The target was a VOC family protein from Candidatus Saccharibacteria, or possibly a single domain of it. The binder was a nanobody, numbered here sequentially along its chain.

Target sequence: MHALYPVTITTKITECKEFYCRLFGFEVVFEADWYVQLLHRHSGVEIGLMQPHLANQPQDLQAAFGGHGIIYSLEVADAASEYERIKSCDVAITHPLTTEAWGQTHFCVRDPSGVTVDIVQQAEENNE

Starting nanobody: DVQLVESGGGLVQPGGSLRLSCAASGRTSLIYSMGWFRQAPGKAREFVVAIRVSGIIYDAVSLEGRFTISRDNAKNTVYLQINSLRPEDTAVYYCASWGPPILGYLLGPEELDYWGQGTLVTVSS

Structure prediction before any mutation:
């Protein structure tokens, strides 16, 4: 296996594209009216965004994502710094900045399709 | 809407090296992967190597690492370095570009696969 990337089937392609590009430094690397591929160049992470109910898609690829049960964990050097930056954006914080007993520091936002994005600083990165 | 132009083909001696180029133009937002195929006379077209916009490389196992691809995203150009050339490498080399694989099930107003016209590589004794 050389790569893994999720593809979210959502009517919110434009909103999700702007969310990831503006907040998390993703760039658009493929764009059609019904599909967008995003790349975070530094990490090599990709995500796809696809319209629901496209003609000629297999039936099991027709339905939109229901908006629940997916978390993307984004590891960052400084979660508190990201928290302050994202607070100044027009984006709701769904879980506040919290340092766990062992030293992981994180908070959550939610993308326009319903995916929870968990921004996490690991204990070894707490010195940054 | 995507145009691909190959260059760098020619006649070379066995054991020599050659570098092919493929420049993309037009609607480059439809380019996700770029790669090389080849077709020897009387044979089916075969996959050689590809590179994704992320830099991930896929190569044909049978080529034994003699083919190296690189990509200059700023120029929308890929390069194929062919080393230790053998007579069986004689073929027309085609550049191609395509989108993410899941789109292969979808018919849209835009083609997902684009092909260049090819450049001839001849290896002679």
């Amino acid at each position: 296996m050389h790569a893994l990337y999720p593809v979210t089937i959502t009517t919110k392609i434009t909103e999700c594209k702007e969310f990831y590009c503006r907040l998390f430094g993703f760039e658009v690397v493929f764009e059609a009216d019904w599909y967008v591929q995003l790349l975070h160049r530094h990490s090599g992470v990709e995500i796809g965004l696809m319209q629901p109910h496209l003609a000629n898609q297999p039936q099991d690829l027709q339905a939109a994502f229901g908006g629940h049960g997916i978390i993307y964990s984004l590891e960052v050097a400084d979660a508190a710094s990201e928290y302050e930056r994202i607070k100044s954006c027009d984006v709701a914080i769904t879980h506040p900045l919290t340092t766990e007993a062992w030293g992981q520091t994180h908070f959550c936002v939610r993308d326009p399709s319903g995916v929870t994005v968990d921004i996490v600083q690991q204990a070894e990165e707490n010195n940054e | 809407d995507v145009q691909l132009v190959e260059s760098g083909g020619g006649l070379v001696q066995p054991g020599g090296s050659l570098r092919l180029s493929c420049a993309a133009s037009g609607r480059t937002s439809l380019i996700y992967s770029m790669g090389w195929f080849r077709q020897a006379p009387g044979k089916a077209r075969e996959f050689v190597v590809a590179i994704r916009v992320s830099g991930i490389i896929y190569d044909a196992v049978s080529l034994e690492g003699r083919f190296t691809i690189s990509r200059d995203n700023a120029k929308n150009t890929v390069y194929l370095q062919i080393n230790s050339l053998r007579p069986e490498d004689t073929a027309v080399y085609y550049c191609a570009s395509w989108g993410p694989p899941i789109l292969g099930y979808l018919l849209g107003p835009e083609e997902l696969d684009y092909w260049g016209q090819g450049t001839l590589v001849t290896v002679s004794s």

The site spanned several strands and their neighbouring loops. The target's F30 and Y35 offered aromatic surface, with polar Q37 and acidic E46 nearby and a loop around P58 to one side. All structures and binding effects described here came from computation, with nothing measured. Each trial applied its swaps to the template, meaning the best design up to that point.

## Trial 1: I31L+P100A

The binder's I31, in CDR1, only brushed the target's V29 and F30, while P100, in CDR3, rested against the target's F30, Y35 and Q37. The variant was a much poorer predicted binder and had no reliable docked position. Alanine lacks proline's ring and backbone constraint, which may have mattered, though I31L could also have contributed.

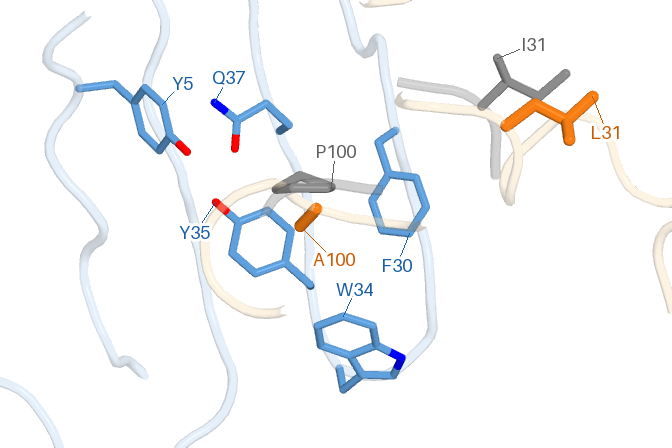
P100A and I31L are shown with target Y5, F30, W34, Y35 and Q37, with old side chains gray, new ones orange and target residues blue. Only one of the repeated predictions is pictured each time, with dashes for its possible hydrogen bonds; only those that persist from model to model count as bonds in the text.

## Trial 2: I31V+Y105W

Alongside the lightly engaged I31, this trial changed CDR3's Y105, which lay against the target's P58. The predicted effect was positive, and the variant became the template.

V31 just grazed target V29, but W105 covered both P58 and L61, suggesting that the larger ring suited this nonpolar patch. The binder's I102 also gained a backbone hydrogen bond to target Y5 and packing against Y5 and V7. Binder R52 lost its salt bridge to target E46, and P100 lost touch with target Y35. Neither swap was tested alone.

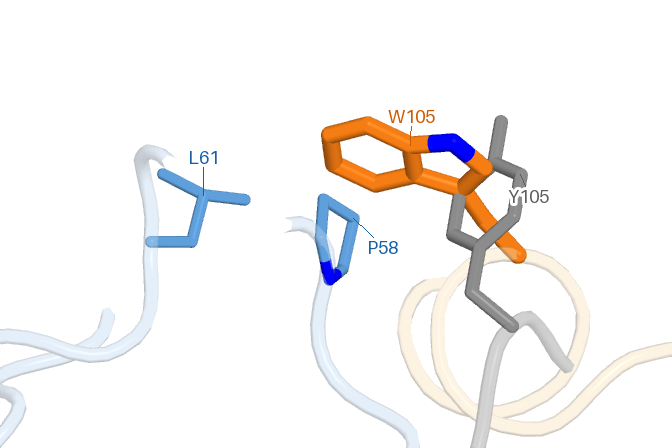
Y105W is shown beside target P58 and L61, with the old binder laid onto the new pose.

## Trial 3: R52L+P101Y+L106V

In the new template, CDR2's R52 skimmed the target's A3. In CDR3, P101 sat against target Y5 and L106 against target M50. These swaps gave a far poorer predicted binder, with no trustworthy pose. Losing a charge or a loop-stiffening proline could have been responsible, but the effects could not be separated.

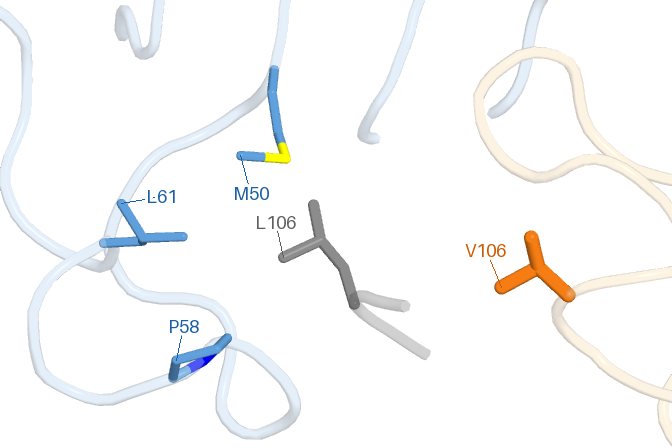
L106V is shown near target M50, P58 and L61, with the variant laid onto the template's pose.

## Trial 4: S29Q+L106I

The binder's S29, in CDR1, hydrogen bonded with the backbone of target E31, including a backbone-to-backbone link, and L106 touched target M50. Predicted binding was essentially unchanged, so the template stayed.

Q29 kept the backbone link and leaned against E31, while I106 reached target Q57 as well as M50. A bond between backbones can survive a new side chain, and isoleucine preserved leucine's greasy character, which may explain the tolerance.

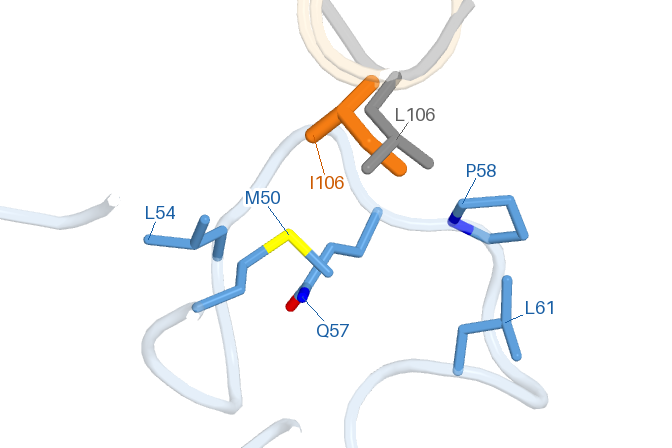
L106I is shown among target M50, L54, Q57, P58 and L61.

## Trial 5: R27Y+L106Q

CDR1's R27 had only glancing contact with the target's acidic E31 and D33, and L106 lay on target M50. The predicted effect was strongly negative, and no dependable complex emerged. Tyrosine removed a positive charge near two acids, and glutamine put a polar group beside methionine. Either might have been costly.

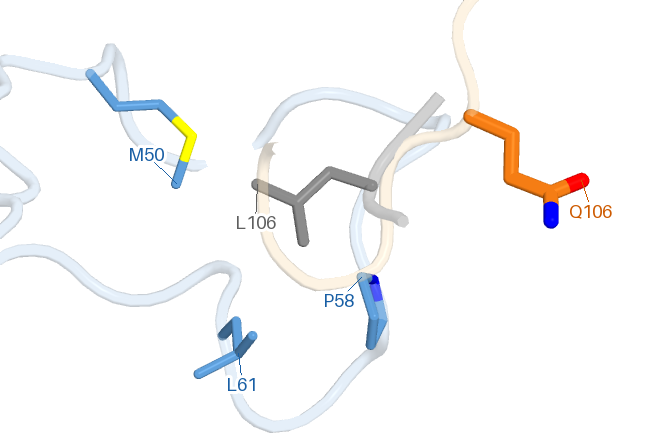
L106Q is shown near target M50, P58 and L61, with the variant laid onto the template's pose.

## Trial 6: S29Q+L30F+L112P

The binder's S29 bonded to the backbone of target E31, while its L30 in CDR1 and L112 in CDR3 both pressed against target F30. The result was a much poorer predicted binder whose placement was uncertain. Since S29Q had been tolerated in trial 4, suspicion fell on the leucine swaps. Phenylalanine may have crowded the site, or proline may have distorted CDR3.

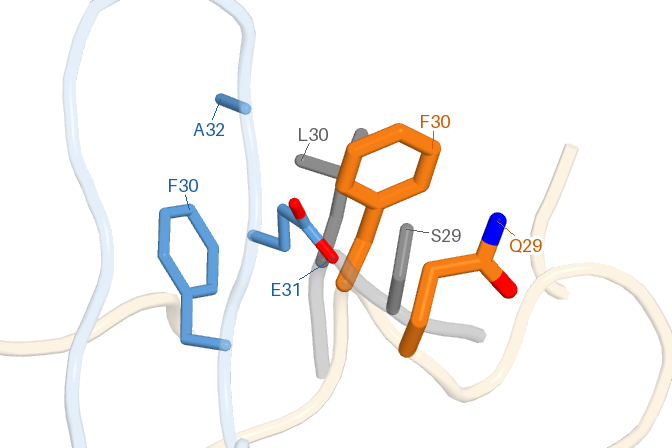
L30F and S29Q are shown beside target F30, E31 and A32.

## Trial 7: L30N+I102V+L106G

The binder's L30 and L106 contacted target F30 and M50, respectively. I102 nestled among target Y5, V7 and Y35, its backbone bonded to Y5. Together the swaps had a large negative predicted effect.

N30 only grazed target F30 and E31, V102 kept just Y35, and G106 made no lasting contact. Binder P100 regained Y35, but S29 lost its backbone link to E31 and L103 came away from F30 and Y35. Removing nonpolar bulk from two loops at once probably loosened the interface.

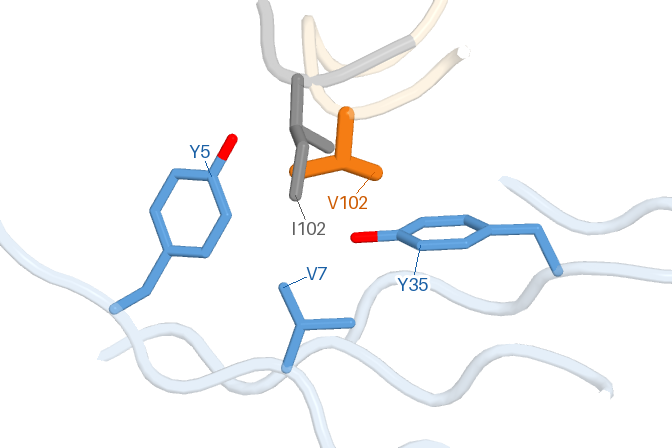
I102V is shown with target Y5, V7 and Y35.

## Trial 8: Y32F+P101M+L103Y

CDR1's Y32 lay against target V29, F30 and E46 and hydrogen bonded to E46. In CDR3, P101 met target Y5, and L103 met target F30, W34 and Y35. This variant was a far poorer predicted binder.

With no hydroxyl, F32 lost E46 and touched V29, F30 and Q37. M101 scarcely reached Y5, and Y103 traded the aromatic cluster for a backbone hydrogen bond to target Q57. Binder V53 and I102 lost their backbone bonds to target R41 and Y5. The return of the R52–E46 salt bridge and the P100–Y35 contact apparently could not compensate.

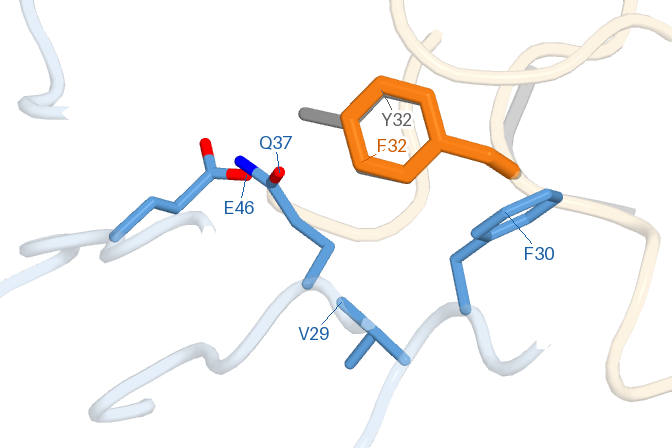
Y32F is shown with target V29, F30, Q37 and E46.

## Trial 9: G99Y+L112M

Both CDR3 positions faced the target's F30, G99 in passing and L112 more closely. The predicted effect was sharply negative, leaving no credible pose to inspect. Glycine takes little room and allows unusual backbone angles, so tyrosine may not have fitted, although the methionine could share the blame.

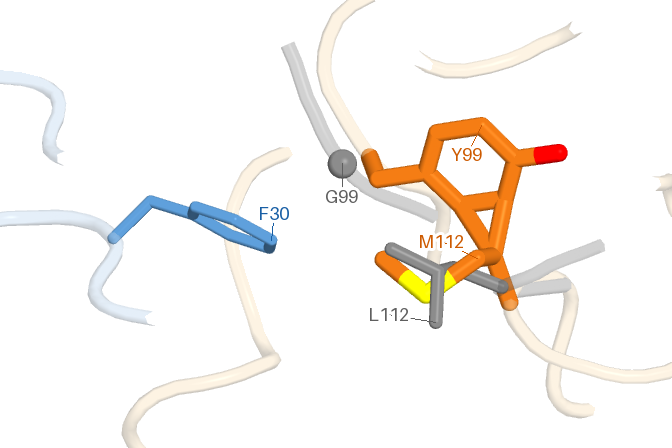
L112M and G99Y are shown around target F30.

## Trial 10: R27Y+V53F

The binder's R27 sat at the fringe of target E31 and D33. CDR2's V53 touched target V29 and made a backbone hydrogen bond to target R41. A much poorer predicted binder resulted, with no settled docking position. A bulky ring at 53 might have displaced that backbone, but R27Y had also been part of the decline in trial 5.

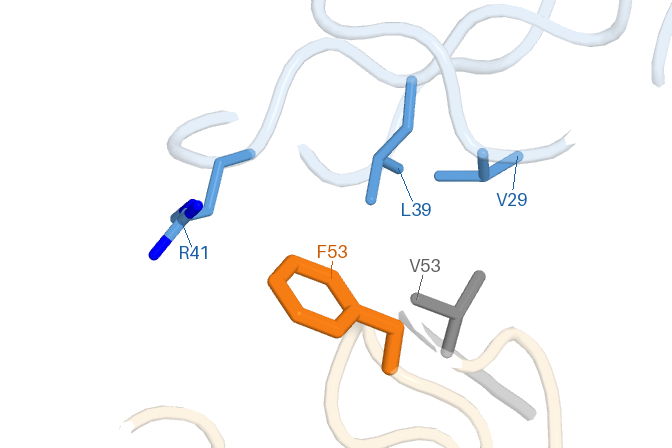
V53F is shown beside target V29, L39 and R41.

## Trial 11: R27Y+Y32F+Y58W

The binder's R27 lightly touched target E31 and D33, and its Y32 contacted target V29 and F30 and bonded to E46. CDR2's Y58 had no consistent partner. The predicted effect was large and negative.

The pose shifted. Y27 made no stable contact, F32 touched only target F30 and Q37, and W58 met target H2. Binder R52 picked up target Y5 and the E46 salt bridge, and P100 reached Y35. However, binder S29, L30 and V53 lost their holds on E31, F30 and R41. As in trial 8, the missing hydroxyl coincided with a rearrangement, suggesting that it helped position the binder.

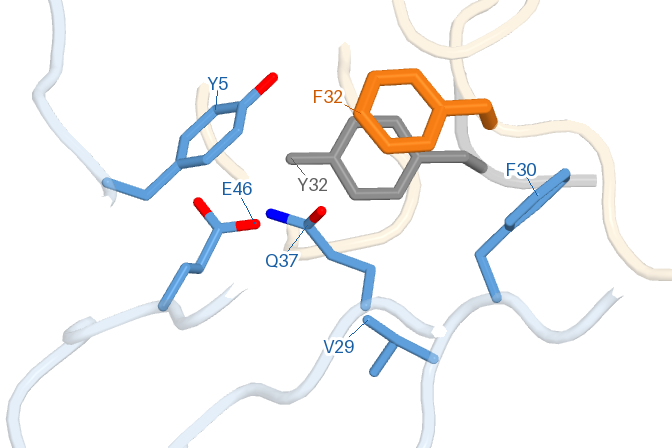
Y32F is shown with target Y5, V29, F30, Q37 and E46.

## Trial 12: L30V+G99I

The binder's L30 rested on target F30, which G99 only skirted. These swaps made a far poorer predicted binder that could not be placed reliably. Both introduced side chains that branch close to the backbone. Valine may have lacked leucine's reach, while isoleucine may have strained the loop.

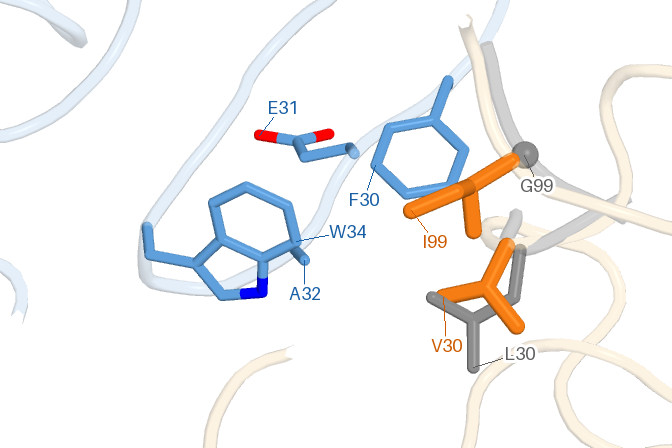
L30V and G99I are shown near target F30, E31, A32 and W34.

## Trial 13: R52K+P100F+I102T

The binder's R52 brushed target A3, and P100 sat against target F30 and Q37. I102 contacted target Y5, V7 and Y35 and made its backbone bond to Y5. The predicted effect was heavily negative, with no convincing pose. Lysine preserved the charge, so likelier causes were the loss of proline's compact ring or the arrival of polar threonine in a hydrophobic spot.

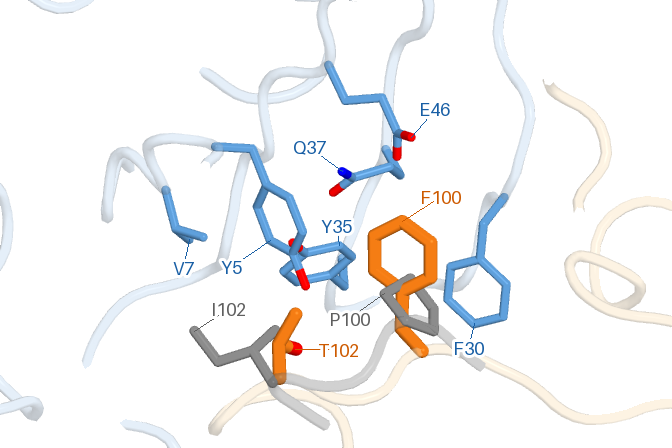
P100F and I102T are shown among target Y5, V7, F30, Y35, Q37 and E46.

## Trial 14: Y58D+I102V+L106V

The binder's Y58 had no regular contact, I102 occupied the patch of target Y5, V7 and Y35, and L106 touched target M50. The variant was a better predicted binder and became the template.

D58 formed a hydrogen bond with target H2, a natural pairing of carboxylate and histidine. V102 kept isoleucine's contacts, including the backbone bond, and V106 touched both M50 and Q57. The new bond is a plausible source of the gain, though it was not isolated. Both valine swaps had appeared in much poorer predicted binders, in trials 3 and 7, so their companions there were probably the trouble.

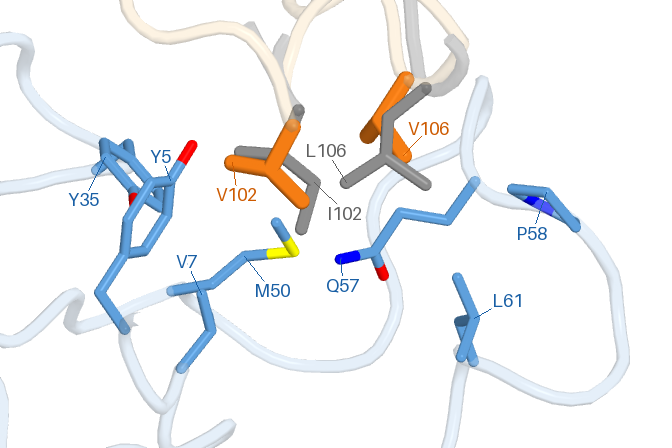
I102V and L106V are shown with target Y5, V7, Y35, M50, Q57, P58 and L61.

## Trial 15: G99A+P101A+G108R

Within CDR3, G99 grazed target F30, P101 lay against target Y5, and G108 skimmed target W34 and N56. The predicted effect was strongly negative, and the pose was unresolved. Replacing two glycines and a proline may have altered the loop's shape, a cost their modest contacts would not reveal.

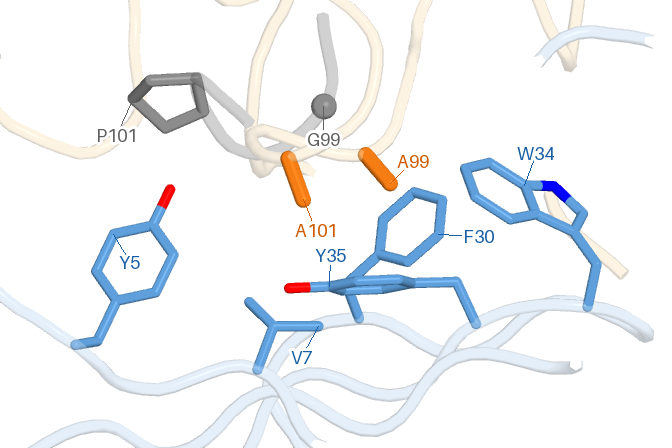
G99A and P101A are shown near target Y5, V7, F30, W34 and Y35.

## Trial 16: P100Y+P101W+L107Y

The binder's P100 contacted target F30 and Q37, P101 contacted target Y5, and L107's backbone hydrogen bonded to target N56. This was a much poorer predicted binder, lacking any reliable placement. The large aromatics probably demanded extra room while removing the prolines' stiffness.

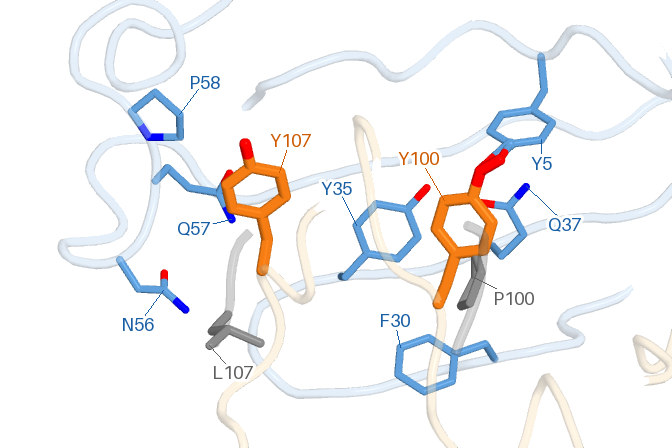
P100Y and L107Y are shown with target Y5, F30, Y35, Q37, N56, Q57 and P58.

## Trial 17: Y32H+V53E

The binder's Y32 touched target V29, F30, Q37 and E46 and bonded to E46. V53 met target V29 and bonded through its backbone to R41. The swaps had a large negative predicted effect and yielded no dependable pose. Histidine may have been too short to reach E46, and glutamate brought a charge beside nonpolar V29.

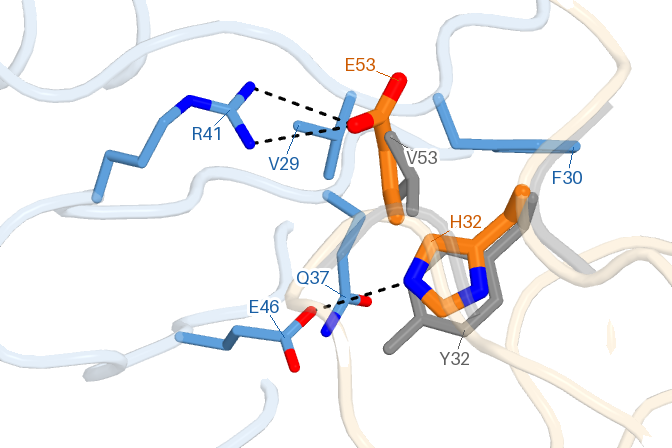
Y32H and V53E are shown with target V29, F30, Q37, R41 and E46.

## What the target wants

The best design came from trial 14 and carried I31V+Y58D+I102V+Y105W+L106V. It was a far better predicted binder than the start, although its modelled interface was only moderately certain.

Final nanobody: DVQLVESGGGLVQPGGSLRLSCAASGRTSLVYSMGWFRQAPGKAREFVVAIRVSGIIDDAVSLEGRFTISRDNAKNTVYLQINSLRPEDTAVYYCASWGPPVLGWVLGPEELDYWGQGTLVTVSS

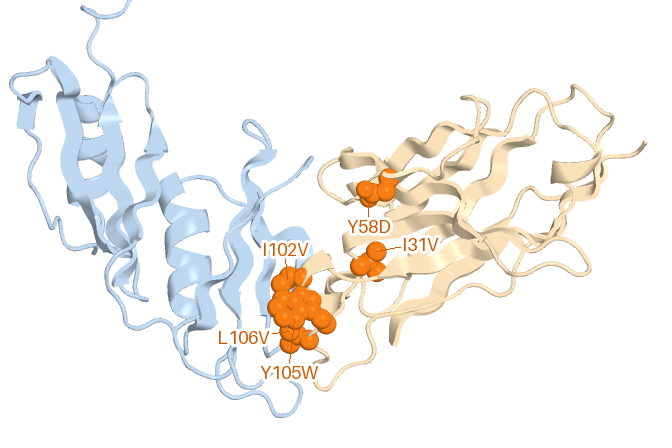
The final complex is shown with the target pale blue, the binder pale orange and side chains that differ from the start as orange spheres.

The predictions favored nonpolar cover for the target's aromatic surface. Binder L30, P100, L103 and L112 gathered around target F30, and P101 and V102 met target Y5. Valine or isoleucine suited binder positions 102 and 106, while tryptophan at 105 spanned target P58 and L61.

Around that core, they favored tyrosine at binder position 32 for its bond to target E46, and aspartate at 58 beside target H2. Backbone hydrogen bonds tied binder positions 29, 53, 102 and 107 to target E31, R41, Y5 and N56. The salt bridge from binder R52 appeared dispensable.

The predictions disfavored every variant that replaced binder G99, P100 or P101, or changed R27, L30, Y32, R52, V53 or L112. Polar side chains at 102 or 106 fared badly too. Because swaps always came in groups, these are cautions about combinations, but they point toward preserving CDR3's shape, keeping its hydrophobic contacts compact, and adding new contacts at the edges.